Fitting a two-helix minibinder to an Actinoplanes variable large protein

The binder covers a mostly helical surface of the variable large protein from Actinoplanes, or of what may be one domain of it. Alanines, serines and threonines lie along this surface among a few larger hydrophobic and charged residues, with loops at its edges. The binder is a 67-residue minibinder with two helices.

Target sequence: MAGFDKGTAGACTVADQATHGEEGRDLDLATARDIVTFGKTSKSTIITAATEVLNSSVARAQAAAGEPNEAVLTAEVSSAILKVQTVCKDTEAVKASITTPSTVSDSEDATPGTVTDTKAN

Starting binder: MSKIERELERLDKLYKKEKKRFRKAYRKAEEKGDKERIEELEKAFDEFAKNLKEFRELREKEEEEEE

Computed backbone of the complex, before any changes:
Amino acid sequence: MAGFDKGTAGACTVADQATHGEEGRDLDLATARDIVTFGKTSKSTIITAATEVLNSSVARAQAAAGEPNEAVLTAEVSSAILKVQTVCKDTEAVKASITTPSTVSDSEDATPGTVTDTKAN
Amino acid sequence: MSKIERELERLDKLYKKEKKRFRKAYRKAEEKGDKERIEELEKAFDEFAKNLKEFRELREKEEEEEE
């Protein structure tokens, strides 16, 4: 994830850790919350979209703790984490949806479709 | 054990864990005679199992293409 913003890199690193059981991570609610936190600051539109779906699943699962539908909502959270990891593995799509900030880059290689943070609206 | 084998093992553990949760929810719904709940649980588990299978297949294809 070199060259990605902290939100994108954090979300994808934690999702990878969750799927591999590294750093005490699991496909659970606590890990999902951390992925969402990173995703909120992501500049990648596809990472933001995937983590928004995960956030919705997390909110529902938290509200349902101890309720009859807990099994359904827990499964949705785990599935949404897997979908975040799937998106993260498509590094070309992730790169295409963000602009890499650099103060030393050549300006002639700018891609018109990656200007996303230049407008207040 | 390789990283991909560890990933596949964890997906299997996840499947078994959620299957147990669904079985408990099924029993509760059957005790109440809640047929709509039973149908809802069946659809939800099928969708979960499908998502897990699709992810596993994607990871297996990625490994084969990298060789």
């Amino acid at each position: 994830m070199a060259g990605f913003d902290k939100g994108t890199a954090g979300a994808c690193t934690v999702a990878d850790q969750a799927t591999h059981g590294e750093e005490g991570r699991d496909l659970d609610l606590a890990t999902a919350r951390d992925i969402v936190t990173f995703g909120k600051t992501s500049k990648s539109t596809i990472i933001t979209a995937a983590t928004e779906v995960l956030n919705s699943s997390v909110a529902r699962a938290q509200a349902a703790a101890g309720e009859p539908n807990e099994a359904v909502l827990t499964a949705e959270v785990s599935s949404a984490i897997l979908k975040v990891q799937t998106v993260c593995k498509d590094t070309e799509a992730v790169k295409a949806s963000i602009t890499t900030p650099s103060t030393v880059s050549d300006s002639e290689d700018a891609t018109p479709g990656t200007v996303t943070d230049t407008k207040a609206n | 054990m390789s990283k991909i084998e560890r990933e596949l093992e964890r997906l299997d553990k996840l499947y078994k864990k959620e299957k147990k949760r669904f079985r408990k929810a099924y029993r509760k719904a059957e005790e109440k005679g809640d047929k709509e709940r039973i149908e809802e649980l069946e659809k939800a588990f099928d969708e979960f199992a499908k998502n897990l299978k699709e992810f596993r297949e994607l990871r297996e294809k990625e490994e084969e293409e990298e060789e």

Every structure here is computed, and every verdict on binding comes from a prediction of the interface rather than a measurement. Each variant is made from the best design so far and compared with it. Mutations are always in the binder, and they come in pairs, so credit or blame can seldom go to just one.

What does Phe22Trp + Glu62Phe do? Phe22, on the binder's first helix, rests against the target's Ala71, Val72 and Ala75, while Glu62, on the second, only grazes target Lys89. The predicted effect is negative, and the variant cannot be placed reliably on the target. Tryptophan may be too bulky for the patch that phenylalanine covers.

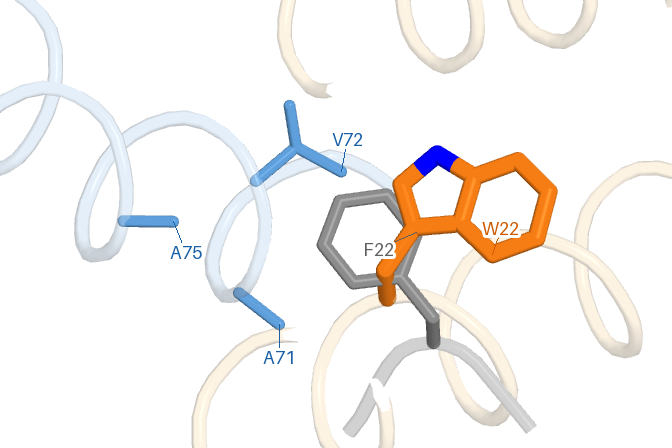
Phe22Trp beside target Ala71, Val72 and Ala75, with the old side chain gray, the new one orange and the target's residues blue. Dashes in these pictures mark polar contacts in a single prediction; the text follows the consensus of the predictions, so the two can differ.

How does Glu18Asp + Phe48Gln fare? Glu18, on the first helix, lies against target Thr74 and Ala75, and Phe48 meets Ala75 from the second. The predicted effect is strongly negative, with no dependable binding position. A shorter acid and a polar amide probably cover the alanine's methyl group poorly.

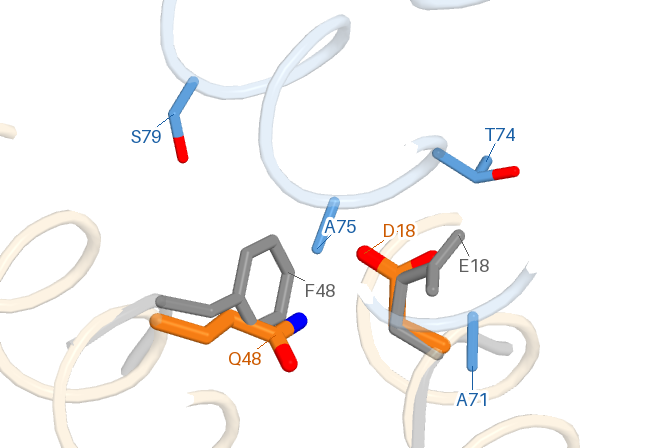
Glu18Asp + Phe48Gln, overlaid on the earlier pose, with target Ala71, Thr74, Ala75 and Ser79.

What follows from Arg10Asn + Arg59Ala? Arg10, on the first helix, touches target His20 and Gly21 and forms a salt bridge with Asp26. Arg59, on the second, sits near the like-charged target Lys89. The predicted effect is about neutral, and the starting design stays. The binder shifts, with Asn10 touching His20 and hydrogen bonding to the backbone of target Thr19, and Ala59 just brushing Lys89. The new bond and the removal of a repulsion may offset the lost salt bridge.

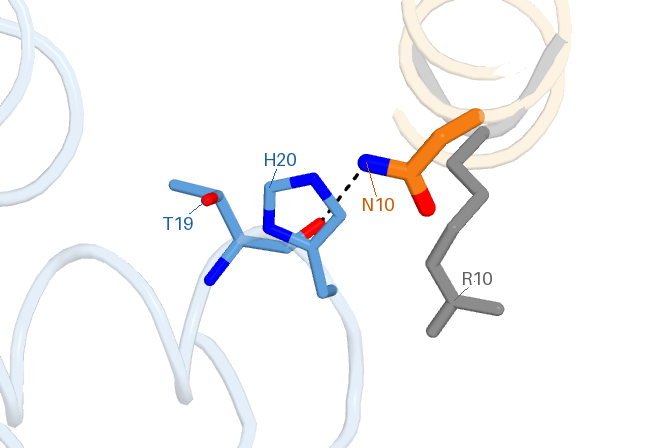
Arg10Asn with target Thr19 and His20, the old binder overlaid on the new pose.

Where does Leu14Met + Ala25Ile lead? Both are on the first helix, where Leu14 contacts target Leu27 and Ser78 and Ala25 hardly reaches target Pro68. The pair has a negative predicted effect. Its placement is uncertain, so contacts cannot explain why these hydrophobic swaps lose ground.

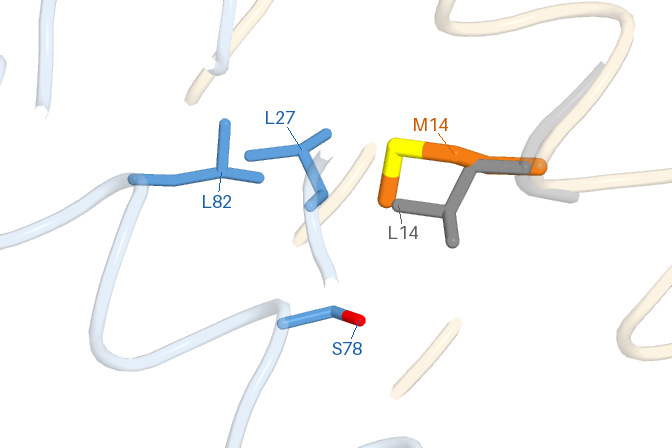
Leu14Met, overlaid on the earlier pose, with target Leu27, Ser78 and Leu82.

What about Glu18Met + Phe48Gln? This again replaces the residues lying against target Thr74 and Ala75. The predicted effect is negative, and no reliable arrangement emerges. The drop is smaller than with Glu18Asp + Phe48Gln, so methionine seems better tolerated than aspartate here. The shared loss of Phe48 is a plausible cost in both.

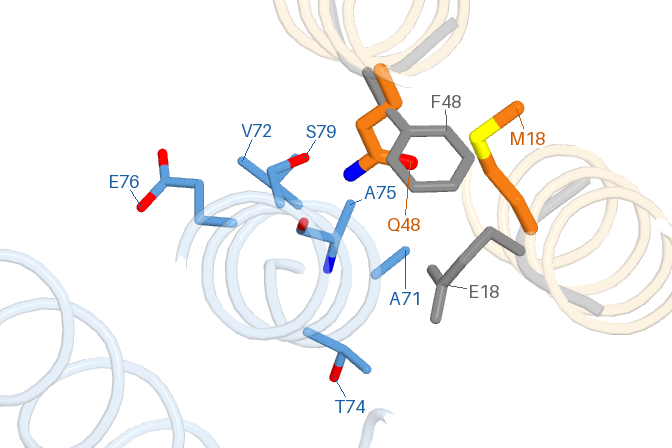
Glu18Met + Phe48Gln, overlaid on the earlier pose, with target residues including Thr74, Ala75 and Ser79.

How does the interface respond to Glu7Tyr + Phe22Arg? Glu7, early in the first helix, leans on target His20, and Phe22 covers target Ala71, Val72 and Ala75. Here the predicted effect is strongly negative, and the binder's position is unresolved. Arginine would bring a charge onto a nonpolar patch that offers it no partner, though Tyr7 may also contribute.

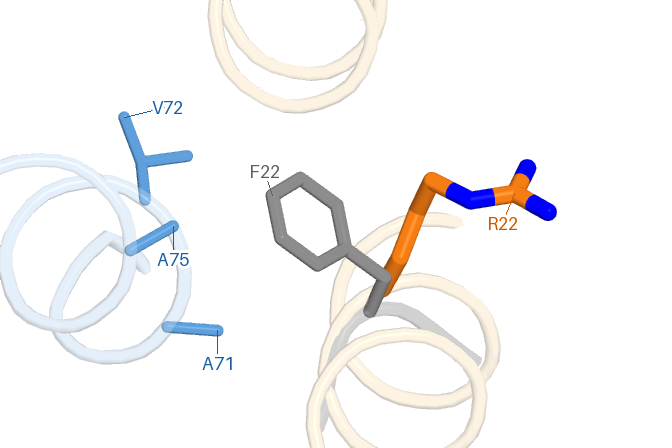
Phe22Arg with target Ala71, Val72 and Ala75.

What comes of Lys3Asn + Ala44Leu? Lys3, near the start of the first helix, skims target His20 and Glu22, while Ala44, on the second, sits against target Val72. The predicted effect is negative, with no trustworthy model of the complex. Leucine may crowd a spot where alanine already reaches the valine, and asparagine removes a positive charge near an acid.

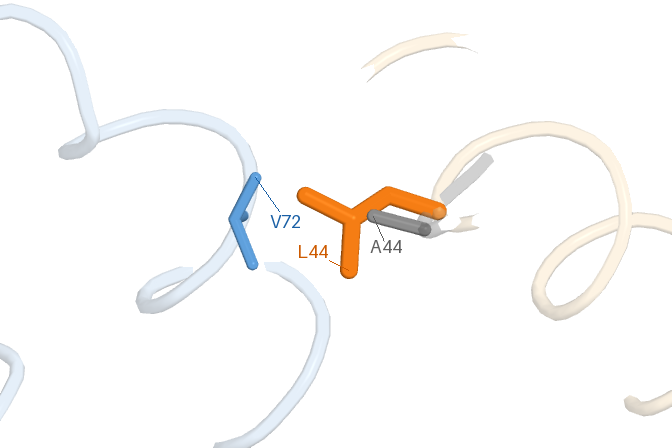
Ala44Leu, overlaid on the earlier pose, with target Val72.

What happens with Phe48Tyr + Arg59Gln? Phe48 contacts target Ala75, and Arg59 carries its charge close to target Lys89. The predicted effect turns out negative, and the docking is uncertain. Since Arg59 was replaced earlier without a net cost, suspicion falls on the tyrosine's hydroxyl, which may lack room or a partner.

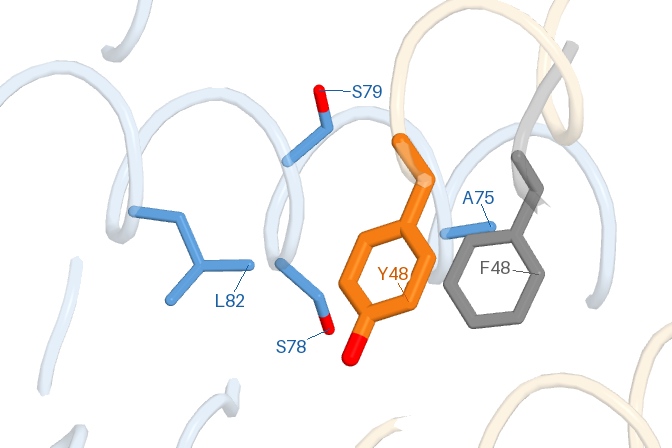
Phe48Tyr with target Ala75, Ser78, Ser79 and Leu82.

How does Leu14Asp + Arg37Tyr compare? Leu14 touches target Leu27 and Ser78. Arg37, on the second helix, lies along target Pro68 and Asn69 and hydrogen bonds to the proline's backbone. The predicted effect is negative, and the variant finds no clear position. Burying an acid beside Leu27 is probably costly, and tyrosine may fit the loop poorly.

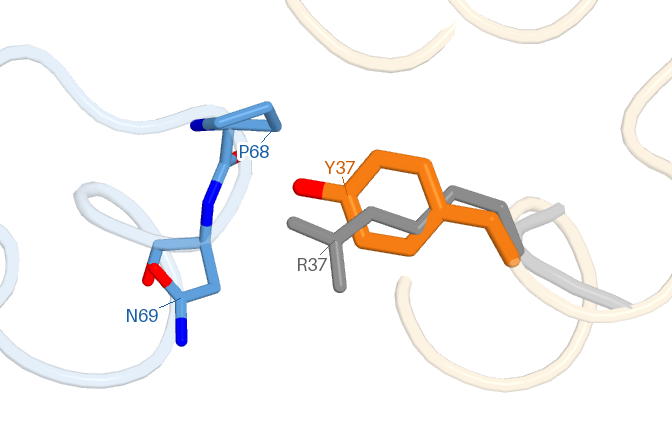
Arg37Tyr, overlaid on the earlier pose, with target Pro68 and Asn69.

What does Leu11Asp + Glu18Leu bring? On the first helix, Leu11 meets target Leu82, and Glu18 meets target Thr74 and Ala75. The variant has a strongly negative predicted effect and cannot be docked with confidence. Putting a charge into a leucine-to-leucine contact is a likely cause, though Leu18 may share the blame.

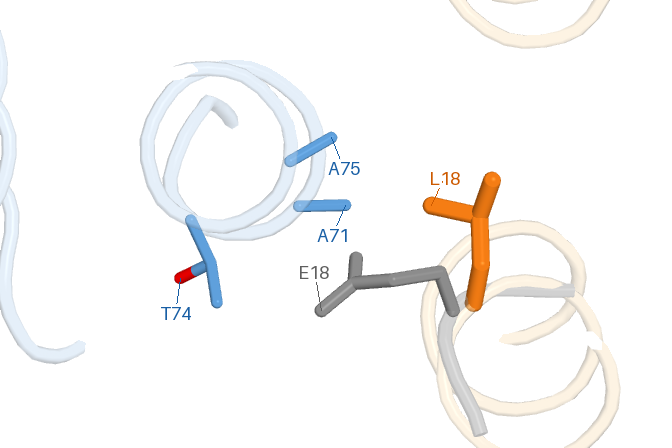
Glu18Leu, overlaid on the earlier pose, with target Ala71, Thr74 and Ala75.

What is the result of Leu14His + Arg37Leu? Leu14 lies against target Leu27 and Ser78, and Arg37 holds the target's Pro68 and Asn69 loop, partly through a backbone hydrogen bond. The predicted effect is positive, and this becomes the best design so far. His14 keeps both neighbors and adds a hydrogen bond to Ser78. Leu37 gives up the backbone bond but still touches both loop residues, while the binder's Glu18 loosens from target Ala75. Histidine plausibly suits a mixed site, offering a ring to the leucine and a polar nitrogen to the serine without aspartate's negative charge.

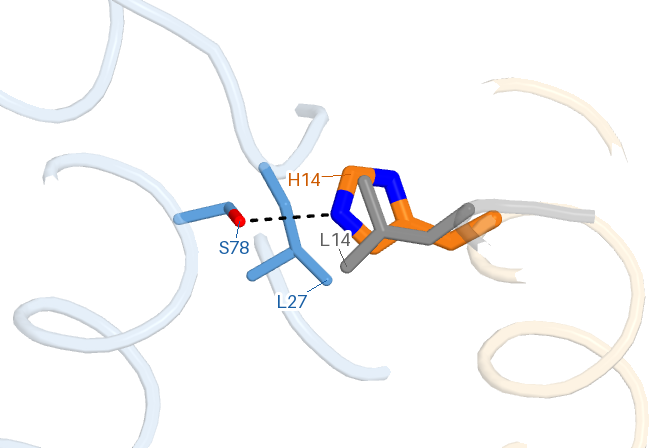
Leu14His with target Leu27 and Ser78.

What does Arg10Trp + Glu62Ile change? Arg10 now touches target Gly21 and pairs with Asp26, while Glu62 scarcely meets target Lys89. The predicted effect is strongly positive, and both mutations are carried forward. Trp10 spreads across target Thr19, His20, Gly21 and Asp26, with hydrogen bonds to Asp26 and the backbone of Ala18. Ile62 settles against Lys89, and the binder's Leu58 regains contact with target Thr86. A broad ring that can also donate a hydrogen bond seems well matched to this turn from helix into loop.

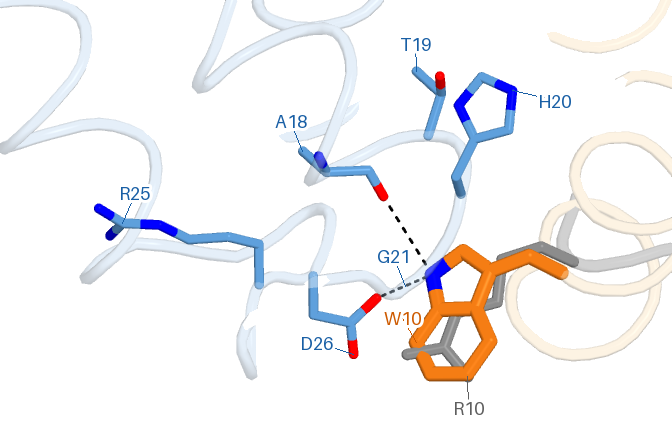
Arg10Trp with target Ala18, Thr19, His20, Gly21, Arg25 and Asp26.

How does Trp10Asp + Arg59Phe turn out? Trp10 spans the target from Ala18 to Gly21 and bonds to Asp26, and Arg59 remains near target Lys89. The predicted effect is strongly negative. Asp10 retains only His20, and Phe59 makes no lasting contact. The binder shifts, gaining hydrogen bonds through Glu7 and His14 but losing the salt bridges from its Lys3 to target Asp16 and its Arg6 to target Glu22. A small acid probably cannot replace the ring and may be repelled by Asp26.

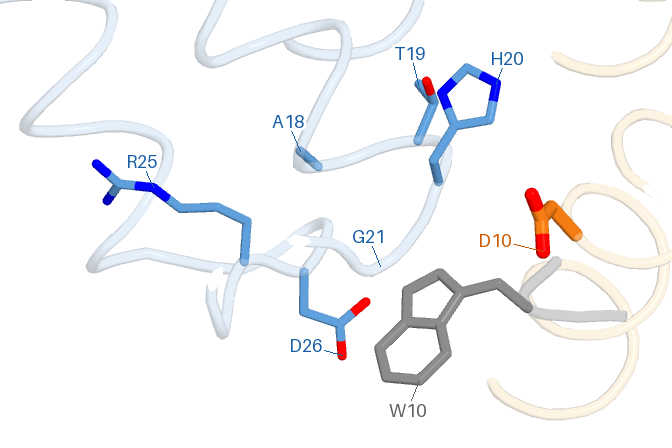
Trp10Asp with target Ala18, Thr19, His20, Gly21, Arg25 and Asp26.

What should we expect from Glu18His + Leu52Ile? Glu18 now only brushes target Thr74 and Ala75, as Leu52, on the second helix, does target Leu82. The predicted effect is strongly negative. Yet His18 presses against Thr74 and Ala75 and hydrogen bonds to target Ser78, and Ile52 stays peripheral. Other hydrogen bonds appear, though the binder's Arg21 leaves target Ala71. These contacts do not explain so large a drop.

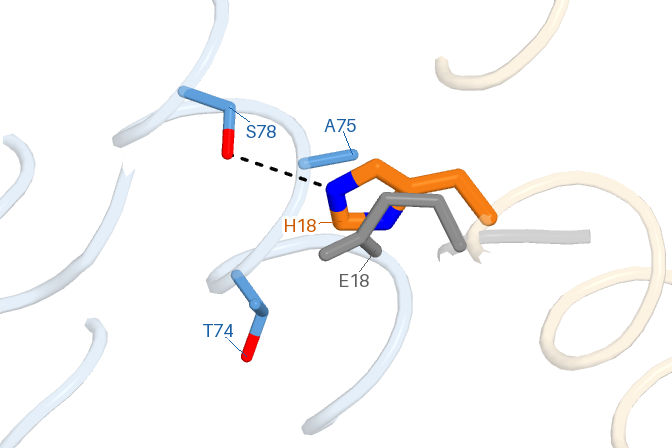
Glu18His with target Thr74, Ala75 and Ser78.

Where does Glu7Tyr + Leu11Gln leave the design? Glu7 touches target Thr19 and His20, hydrogen bonding to the threonine, and Leu11 lightly contacts target Thr19, Leu27 and Leu82. The predicted effect is strongly negative, with the binding position in doubt. Both variants with Tyr7 fall sharply, as do both with a polar residue at 11, so either mutation could be responsible.

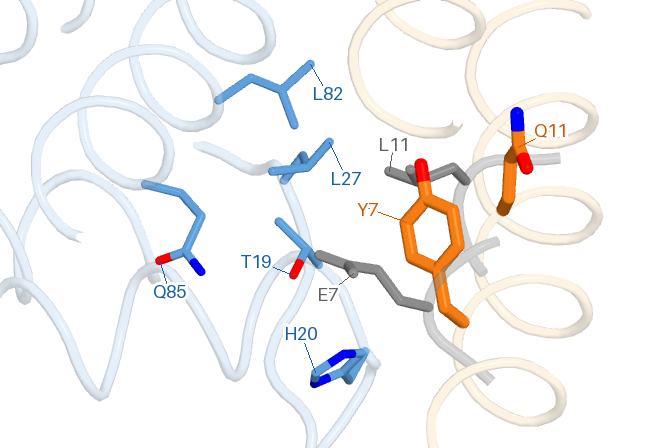
Glu7Tyr + Leu11Gln with target Thr19, His20, Leu27, Leu82 and Gln85.

What does Arg21Glu + Leu58Ile do to the fit? Arg21, on the first helix, rests on target Ala71, and Leu58, on the second, on target Thr86. The predicted effect is negative. Glu21 hardly reaches Ala71, while Ile58 keeps its contact. The shorter reach at 21 may be the cost, although isoleucine also favors a helix less than leucine does.

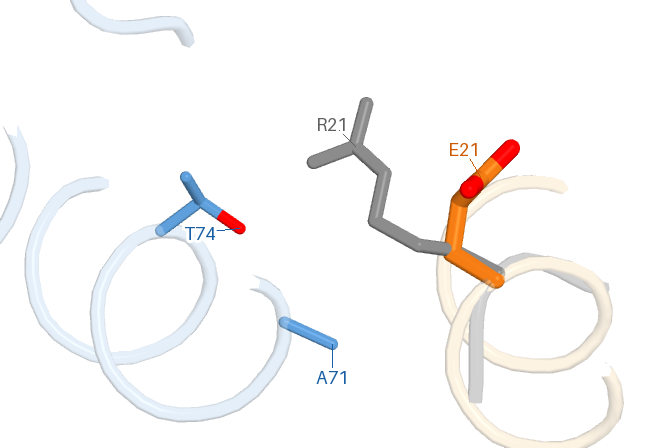
Arg21Glu with target Ala71 and Thr74.

And what of Leu37Ile + Leu58Phe? Leu37 contacts target Pro68 and Asn69, and Leu58 contacts target Thr86. The predicted effect is positive, and both mutations are kept. Ile37 holds only Pro68, but Phe58 extends over Thr86 and Lys89, and the binder's Arg6 gains hydrogen bonds to the backbone of target His20 and Gly21. The larger ring may help by reaching the nonpolar part of the lysine's side chain.

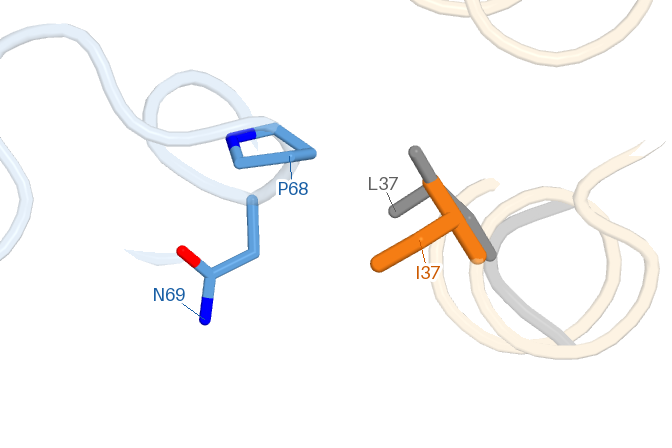
Leu37Ile with target Pro68 and Asn69.

This last variant is the best overall. It carries Arg10Trp + Leu14His + Arg37Ile + Leu58Phe + Glu62Ile, and it is predicted to be far better than the start, with a confidently modelled interface.

Final binder: MSKIERELEWLDKHYKKEKKRFRKAYRKAEEKGDKEIIEELEKAFDEFAKNLKEFREFREKIEEEEE

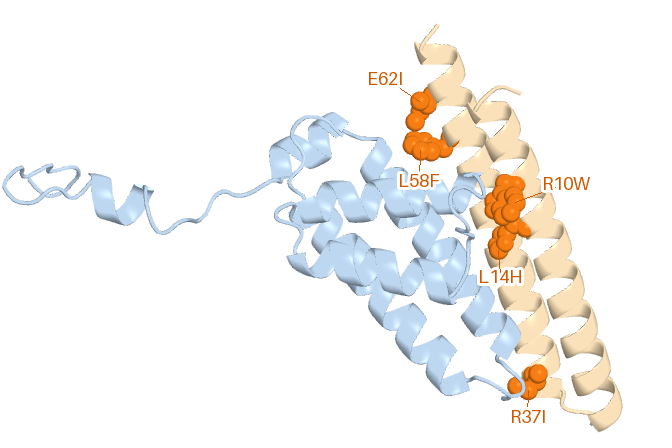
The whole final complex, with the target pale blue, the binder pale orange and the side chains that differ from the start as orange spheres.

On the binder's first helix, the predictions favor tryptophan at 10, covering the target from Ala18 to Gly21 and bonding to Asp26, and histidine at 14, between target Leu27 and Ser78. Around them, the binder's Lys3, Arg6 and Lys17 pair with the target's acidic Asp16, Glu22 and Asp26. Along the target's Ala71 to Lys89 stretch, they favor mostly nonpolar cover: phenylalanine at binder positions 22, 48, 55 and 58, a small alanine at 44 facing target Val72, and leucine or isoleucine at 37 facing target Pro68. The binder's Asn51 adds a hydrogen bond to target Ser79. Isoleucine at 62 arrives with the largest gain, but its own share is unknown.

With the caution that every mutation has a partner, the predictions favor keeping Glu7, Leu11, Glu18 and Arg21 in the binder. They argue against acids at 10, 11 and 14, and against extra bulk or polarity at 22 and 48 or a larger residue at 44, where the binder meets the target's small nonpolar side chains.